# Side-chain substitutions in a minibinder designed against PLK4

The target was a segment of the serine/threonine-protein kinase PLK4, a regulator of centriole duplication. The binding site comprised a helix, the neighbouring strands and their loops, with nonpolar side chains at the centre and polar ones around the rim.

Target sequence: GPMGSAQLLKSVFVKNVGWATQLTSGAVWVQFNDGSQLVVQAGVSSISYTSPNGQTTRYGENEKLPDYIKQKLQCLSSILLMFSNPTPNFH

Starting binder sequence: SSELKERIKELAKTLKENIIESVKDNSPESRALIEKVSRATEKFLKKLEADEDMDDDTLIFLFILFLAEILQIMQTYILVAYYASQ

Folding the sequences together gives this model.
């Protein structure tokens, strides 16, 4: 029979940011060097932030973001753009 | 800001164009990829234009959701194209 779903995990180390992983579920997970994490998933209208001490906060599209989250979201958008672009001309 | 909004619109359009240009055949799965990417991009751009006062936090948030959608479309294409080639 066909192979089970290929494990299409992409993991990229991003200097001065951390590890970014794309999962087969469509989720993208970033582990930042400071121990915090961001997760986004297609079809889910929220972004999950996990602090270095393990506390998770979910942010929707109309919610005010703390400045430290805003900077990490900018990193996330750059990483997602890199993963999605077949030519690396968005940097 | 209006500057950030224009930059994000340019990035979205360029991403769409780059994906479409990367397609080298006229298979059904390639046509579906092009249609889905074009539709997702159009939907995103219309959402940005619908709110003149959208703040930068919302812009970045929506851009992230758009990019996640594009990634899912491309991942589905890769799997479908692989199985079609067996």
């Amino acid at each position: 029979g066909p192979m089970g779903s290929a494990q299409l995990l992409k993991s990229v180390f991003v200097k001065n940011v951390g590890w970014a992983t794309q999962l087969t579920s469509g989720a993208v997970w970033v582990q930042f060097n400071d121990g915090s994490q961001l997760v986004v998933q297609a079809g889910v209208s929220s972004i999950s932030y996990t602090s270095p001490n393990g506390q998770t906060t979910r942010y929707g599209e109309n919610e005010k973001l703390p400045d430290y989250i805003k900077q990490k979201l900018q990193c996330l958008s750059s990483i997602l753009l890199m993963f999605s672009n077949p030519t690396p001309n968005f940097h | 800001s209006s500057e950030l909004k224009e930059r994000i619109k340019e990035l979205a359009k360029t991403l769409k164009e780059n994906i479409i240009e990367s397609v080298k055949d006229n298979s059904p799965e390639s046509r579906a990829l092009i249609e889905k990417v074009s539709r997702a991009t159009e939907k995103f751009l219309k959402k940005l234009e619908a709110d003149e006062d959208m703040d930068d936090d919302t812009l970045i948030f929506l851009f992230i959701l758009f990019l996640a959608e594009i990634l899912q479309i491309m991942q589905t294409y890769i799997l479908v194209a692989y199985y079609a080639s067996q």

The binder had 86 residues and three helices, the third making most of the contacts. All structures and binding outcomes were computed, and none came from experiment. Each mutant was built from and compared with the reference, meaning the best design up to that point. Substitutions always refer to the binder.

## 1. K47Y

K47, in the binder's second helix, formed a salt bridge with target E61. The predicted outcome of K47Y for engagement of the target was a large loss, and the starting design remained the reference. No reliable complex emerged. Tyrosine lacks a positive charge, so loss of the ion pair was a plausible cause, although the bulky ring may also have fitted poorly.

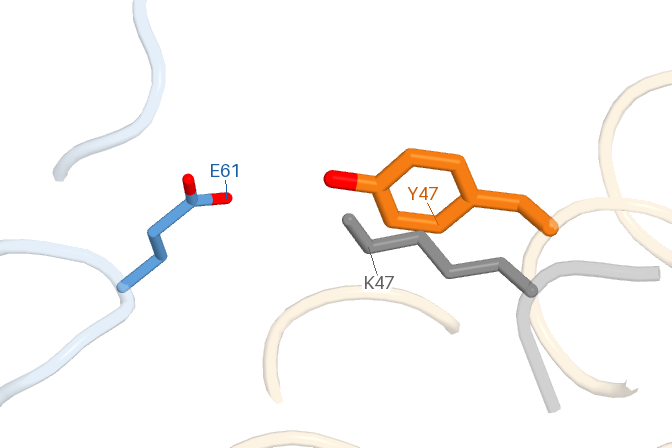
K47Y beside target E61, with the old side chain in gray, the new one in orange and target residues in blue. The close-ups each come from a single predicted structure, whose polar contacts are dashed; the text goes by what most predictions agree on, which may be fewer bonds.

## 2. T14D, F61V and Q75I

T14, in the first helix, touched target F90. In the third helix, F61 covered target S45 to I47 and Y59 to E61, while Q75 grazed target T24. After these substitutions, predicted affinity was much lower, and they were discarded. The binder could not be placed reliably. A charge beside an aromatic ring or the short reach of valine might have been responsible, but neither was tested alone.

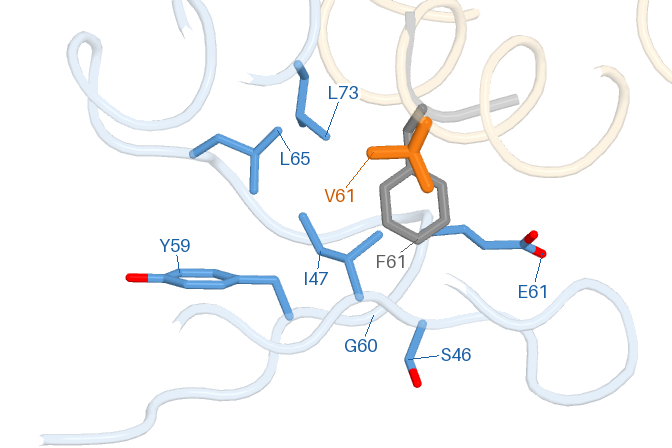
F61V with target S46, I47, Y59, G60, E61, L65 and L73.

## 3. T58S

T58, early in the third helix, lightly touched target N62. The T58S mutant was predicted to bind better and became the reference. Serine kept the hydroxyl, shed a methyl group and brushed target E61 instead. So faint a contact did not explain the gain.

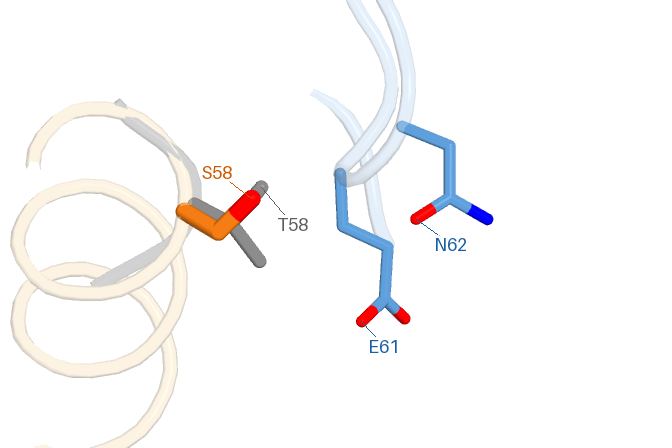
T58S beside target E61 and N62.

## 4. F61I, E69N and Q72D

F61 spanned the target's 45–47 and 59–61 segments. Further along the third helix, E69 grazed target A42 and Q72 rested against it. Predicted binding improved, and all three substitutions were carried forward.

I61 lay against target G60 and L65, while N69 and D72 kept their predecessors' contacts. Hydrogen bonds appeared from binder D57 to the backbone of target L65 and from binder S58 to target N62. A smaller nonpolar residue at 61 may have let the helix settle closer to this loop, although the gain belonged to the set as a whole.

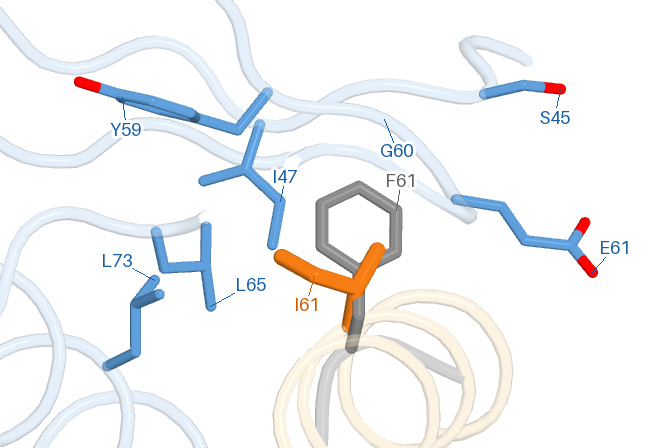
F61I with target S45, I47, Y59, G60, E61, L65 and L73.

## 5. L11F and L71Y

L11, in the first helix, contacted target L81, and L71, in the third, contacted target Q22 and F83. The paired substitutions severely compromised predicted affinity and were rejected. No dependable binding arrangement was found. Either aromatic ring may have crowded a space that had accommodated leucine.

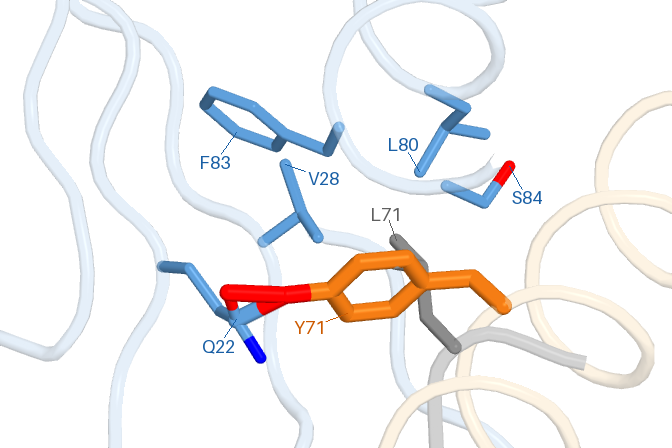
L71Y with target Q22, V28, L80, F83 and S84.

## 6. L65Q, A68Y and D72I

L65, A68 and D72 lined one face of the third helix, touching target S45, V40 and A42, respectively. The computed outcome for target engagement was a large loss, so the reference stood. The complex was too uncertain for contacts to be assigned. Tyrosine needs far more room than alanine and could have clashed near target V40, but the other substitutions may also have contributed.

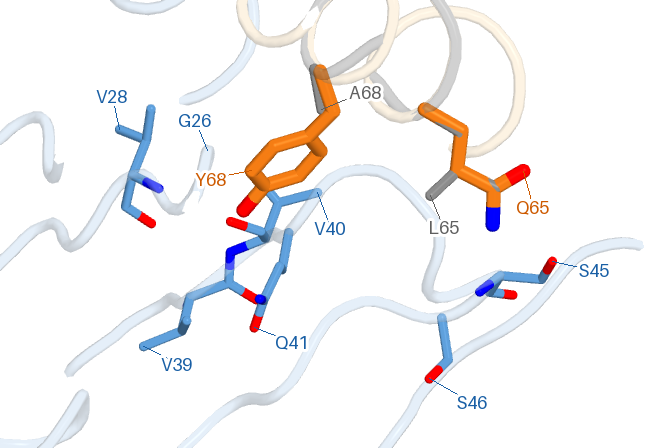
A68Y and L65Q laid onto the earlier design's pose, with target G26, V28, V39, V40, Q41, S45 and S46.

## 7. K47D and A68S

K47 paired with target E61, and the methyl group of A68 met target V40. After K47D and A68S, predicted affinity was far lower, and neither was retained. No credible pose remained. Aspartate would put like charges together, while serine would bring a hydroxyl to a nonpolar contact. The result agreed with K47Y in suggesting that the salt bridge mattered, without isolating its role.

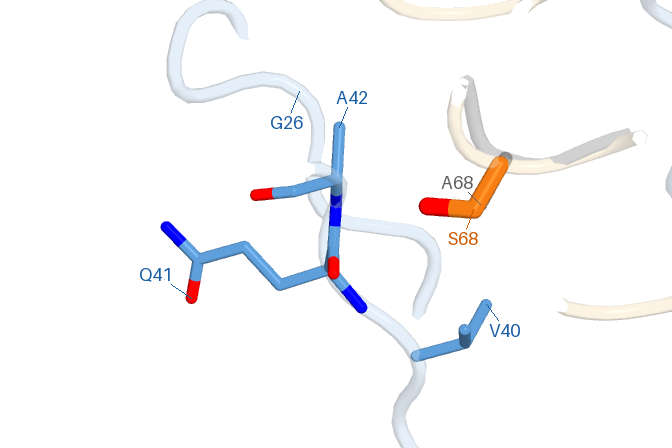
A68S laid onto the earlier design's pose, with target G26, V40, Q41 and A42.

## 8. L67R and M74E

In the third helix, L67 nestled against S77, L80 and L81 of the target helix, and M74 skimmed target S84. This mutant was predicted to bind much worse and was dropped. Its position on the target was unresolved. Both substitutions introduced charge, and burying arginine beside the target's leucines seemed the likelier penalty.

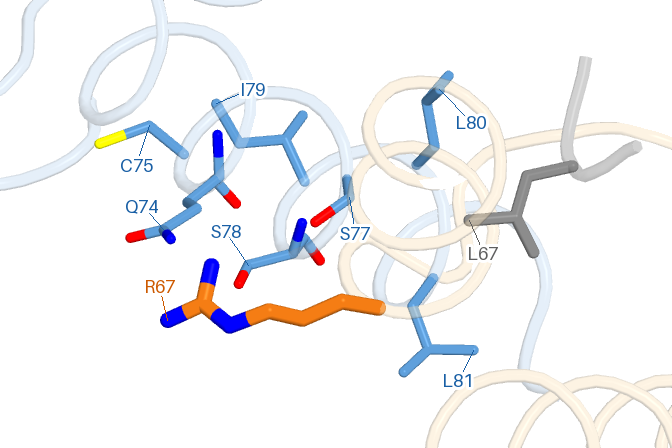
L67R laid onto the earlier design's pose, with target Q74, C75 and S77 to L81.

## 9. L62K, L67F and L71N

L62 touched target E61, L67 met target S77, L80 and L81, and L71 reached target Q22 and F83. In predicted binding, the mutant was severely impaired, leaving the reference unchanged. No trustworthy complex was obtained. Lysine might in principle have paired with target E61, but extra bulk at 67 or polarity at 71 could have disrupted the nonpolar centre.

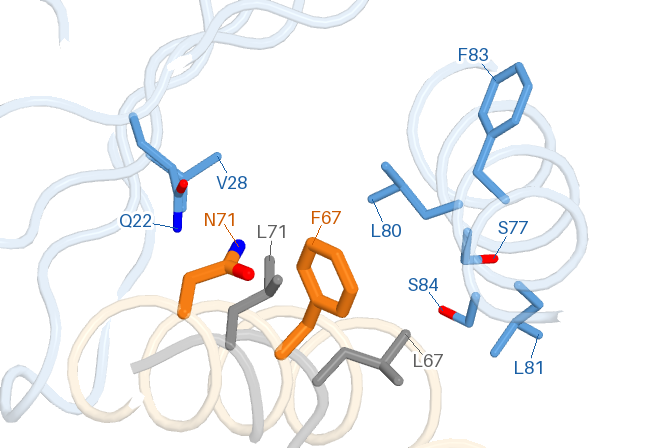
L71N and L67F with target Q22, V28, S77, L80, L81, F83 and S84.

## 10. Q75Y

Q75, late in the third helix, contacted target L9. Q75Y left predicted affinity about the same and was not adopted. Tyrosine kept that contact and also reached target T24. This edge position apparently had room for a ring but gained little from it.

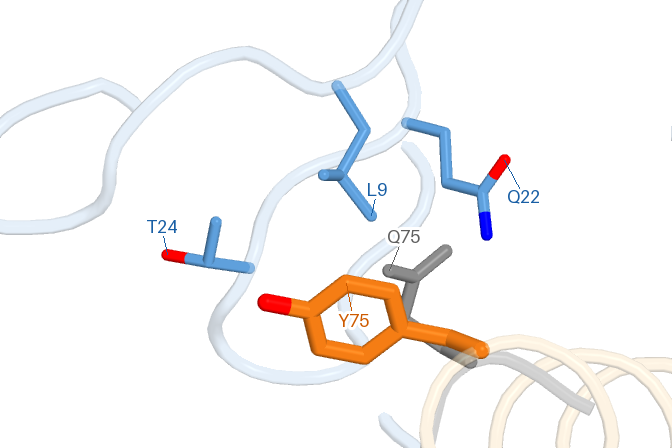
Q75Y with target L9, Q22 and T24.

## 11. I60L and M74Q

I60 only grazed target L73 and Q74, and M74 only grazed target S84. The predicted outcome for engagement of the target was an improvement, and this mutant became the reference.

L60 sat more fully against target L73 and Q74. Binder Q74 rested on target S84 and formed a hydrogen bond to its backbone. Leucine branches further from the main chain than isoleucine, which may have improved the fit, and glutamine supplied an amide that methionine lacked. Either or both could have produced the gain.

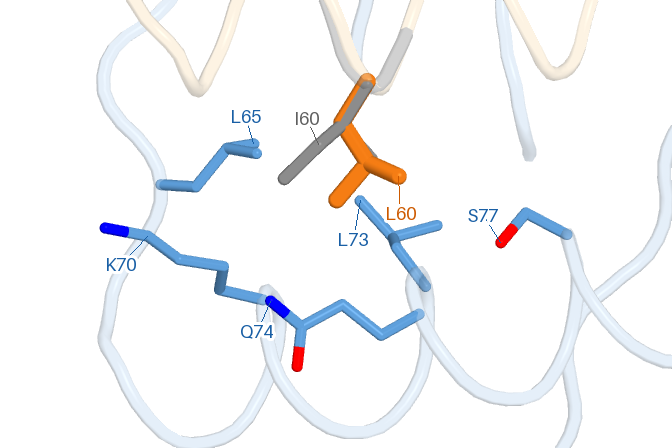
I60L with target L65, K70, L73, Q74 and S77.

## 12. L65M

Binder L65 lay against target S45. After L65M, predicted affinity was essentially the same, and leucine was retained. Methionine extended the contact to target S46, but covering a little more of this polar surface seemed to add little.

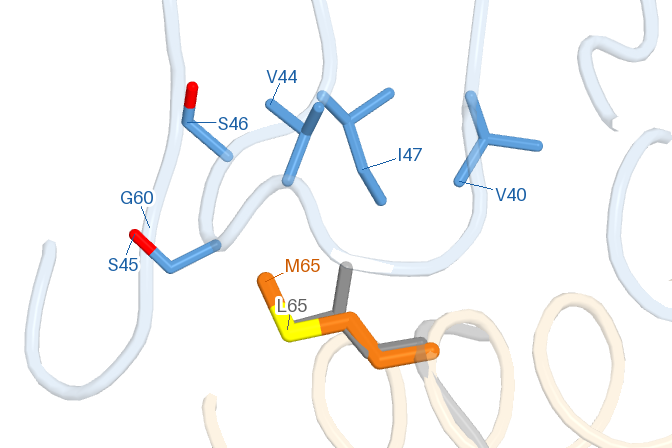
L65M with target V40, V44 to I47 and G60.

## 13. L11I, S58P and F63Y

L11 touched target L81, S58 formed hydrogen bonds with target N62, including its backbone, and F63 met target S77. The mutant was predicted to bind far worse and was set aside. It gave no reliable pose. Proline would remove the serine hydroxyl and constrain the helix backbone, making it a plausible, though unisolated, cause.

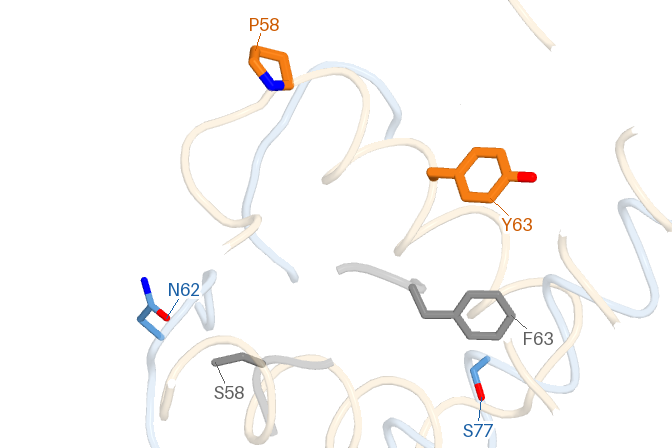
S58P and F63Y laid onto the earlier design's pose, with target N62 and S77.

## 14. K24N, L71M and Q74M

K24, in a binder loop, had no persistent target contact. L71 met target L80, F83 and S84, and Q74 was hydrogen-bonded to the backbone of target S84. Predicted binding was impaired, and the reference was kept.

N24 remained uninvolved, while M71 additionally reached target Q22 and V28. M74 lost the hydrogen bond and only brushed target S84 and P86, and binder N18 no longer touched target P86. These losses may have outweighed the broader contact at 71, consistent with a useful role for glutamine at 74.

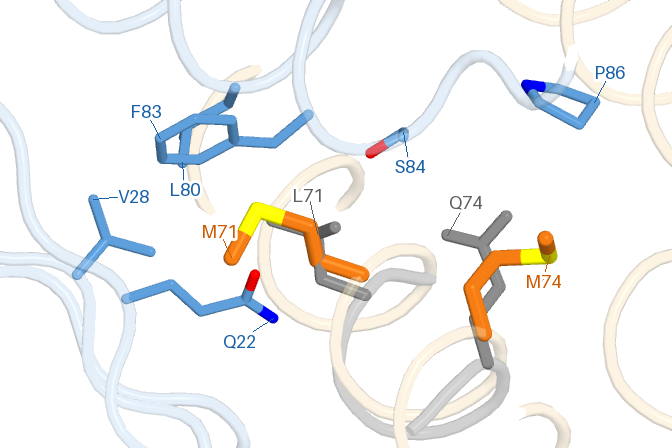
L71M and Q74M with target Q22, V28, L80, F83, S84 and P86.

## 15. Y77H

Y77, in the third helix, made no lasting contact with the target. Y77H spared predicted affinity but offered no gain and was not kept. Histidine likewise stayed out of the interface, which probably explained the tolerance.

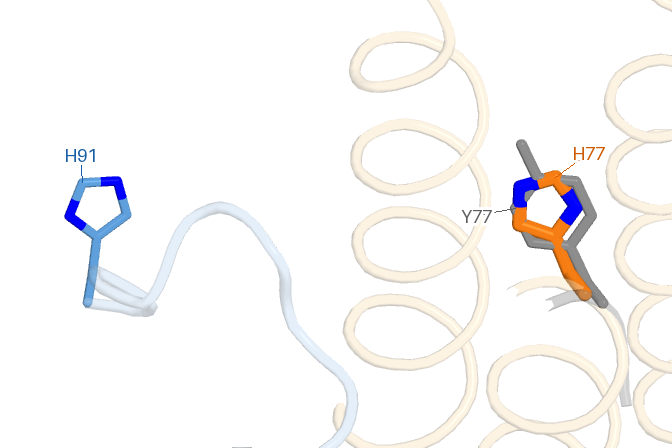
Y77H with target H91.

## 16. E42D

E42, in the second helix, had no steady partner on the target. The computed outcome of E42D for target engagement was no appreciable change, and the reference stood. Aspartate preserved the charge and also made no contact, so shortening the side chain presumably mattered little.

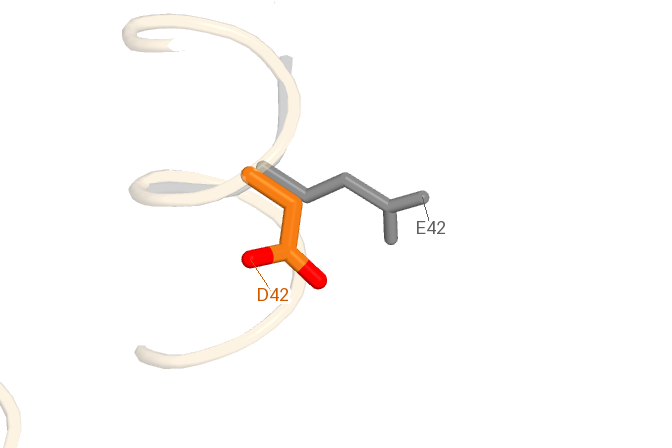
E42D, with no target residue close enough to be drawn.

## 17. S30G

S30, early in the second helix, did not consistently touch the target. After S30G, predicted affinity was about the same, and serine was retained. Glycine made no contact either. Elsewhere, binder D57 gained a packing contact with target K70, without evident benefit.

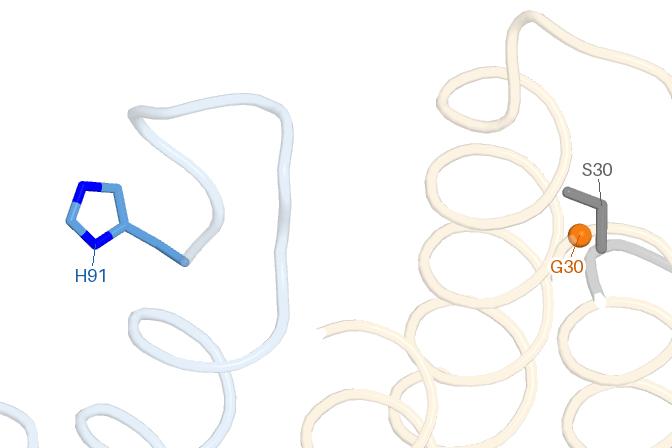
S30G with target H91.

## The resulting design

Mutant 11 was the best overall, carrying T58S, I60L, F61I, E69N, Q72D and M74Q. It was predicted to bind far better than the starting design, with a confidently modelled interface.

Final binder sequence: SSELKERIKELAKTLKENIIESVKDNSPESRALIEKVSRATEKFLKKLEADEDMDDDSLLILFILFLANILDIQQTYILVAYYASQ

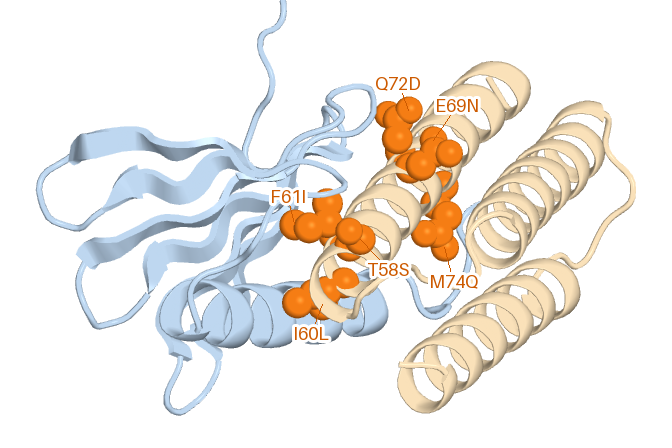
The final complex, with the target in pale blue, the binder in pale orange and side chains differing from the start as orange spheres.

## What the target favored

The predictions favored an aliphatic face on the binder's third helix: L60 against target L73 and Q74, I61 against target I47, G60 and L65, L67 against target L80 and L81, a small A68 against target V40, and L71 against target L80 and F83. Binder I64, never varied, sat centrally among target V40, I47, L73, L76 and L80. The first helix added L11 and L15 over target L81, with N18, I19 and S22 around target P86.

At the rim, the predictions favored matched polar groups: a positive binder K47 for target E61, an acidic D57 for target K70, a small hydroxyl-bearing S58 for target N62, and an amide at 74 for the backbone of target S84.

They argued against removing the positive charge at 47, placing proline at 58, or adding aromatic bulk, charge or polarity at 67, 68 and 71, although only K47Y among these was tested alone. Extra peripheral contact at 65 or 75 brought no predicted benefit, nor did the substitutions outside the interface at 30, 42 and 77.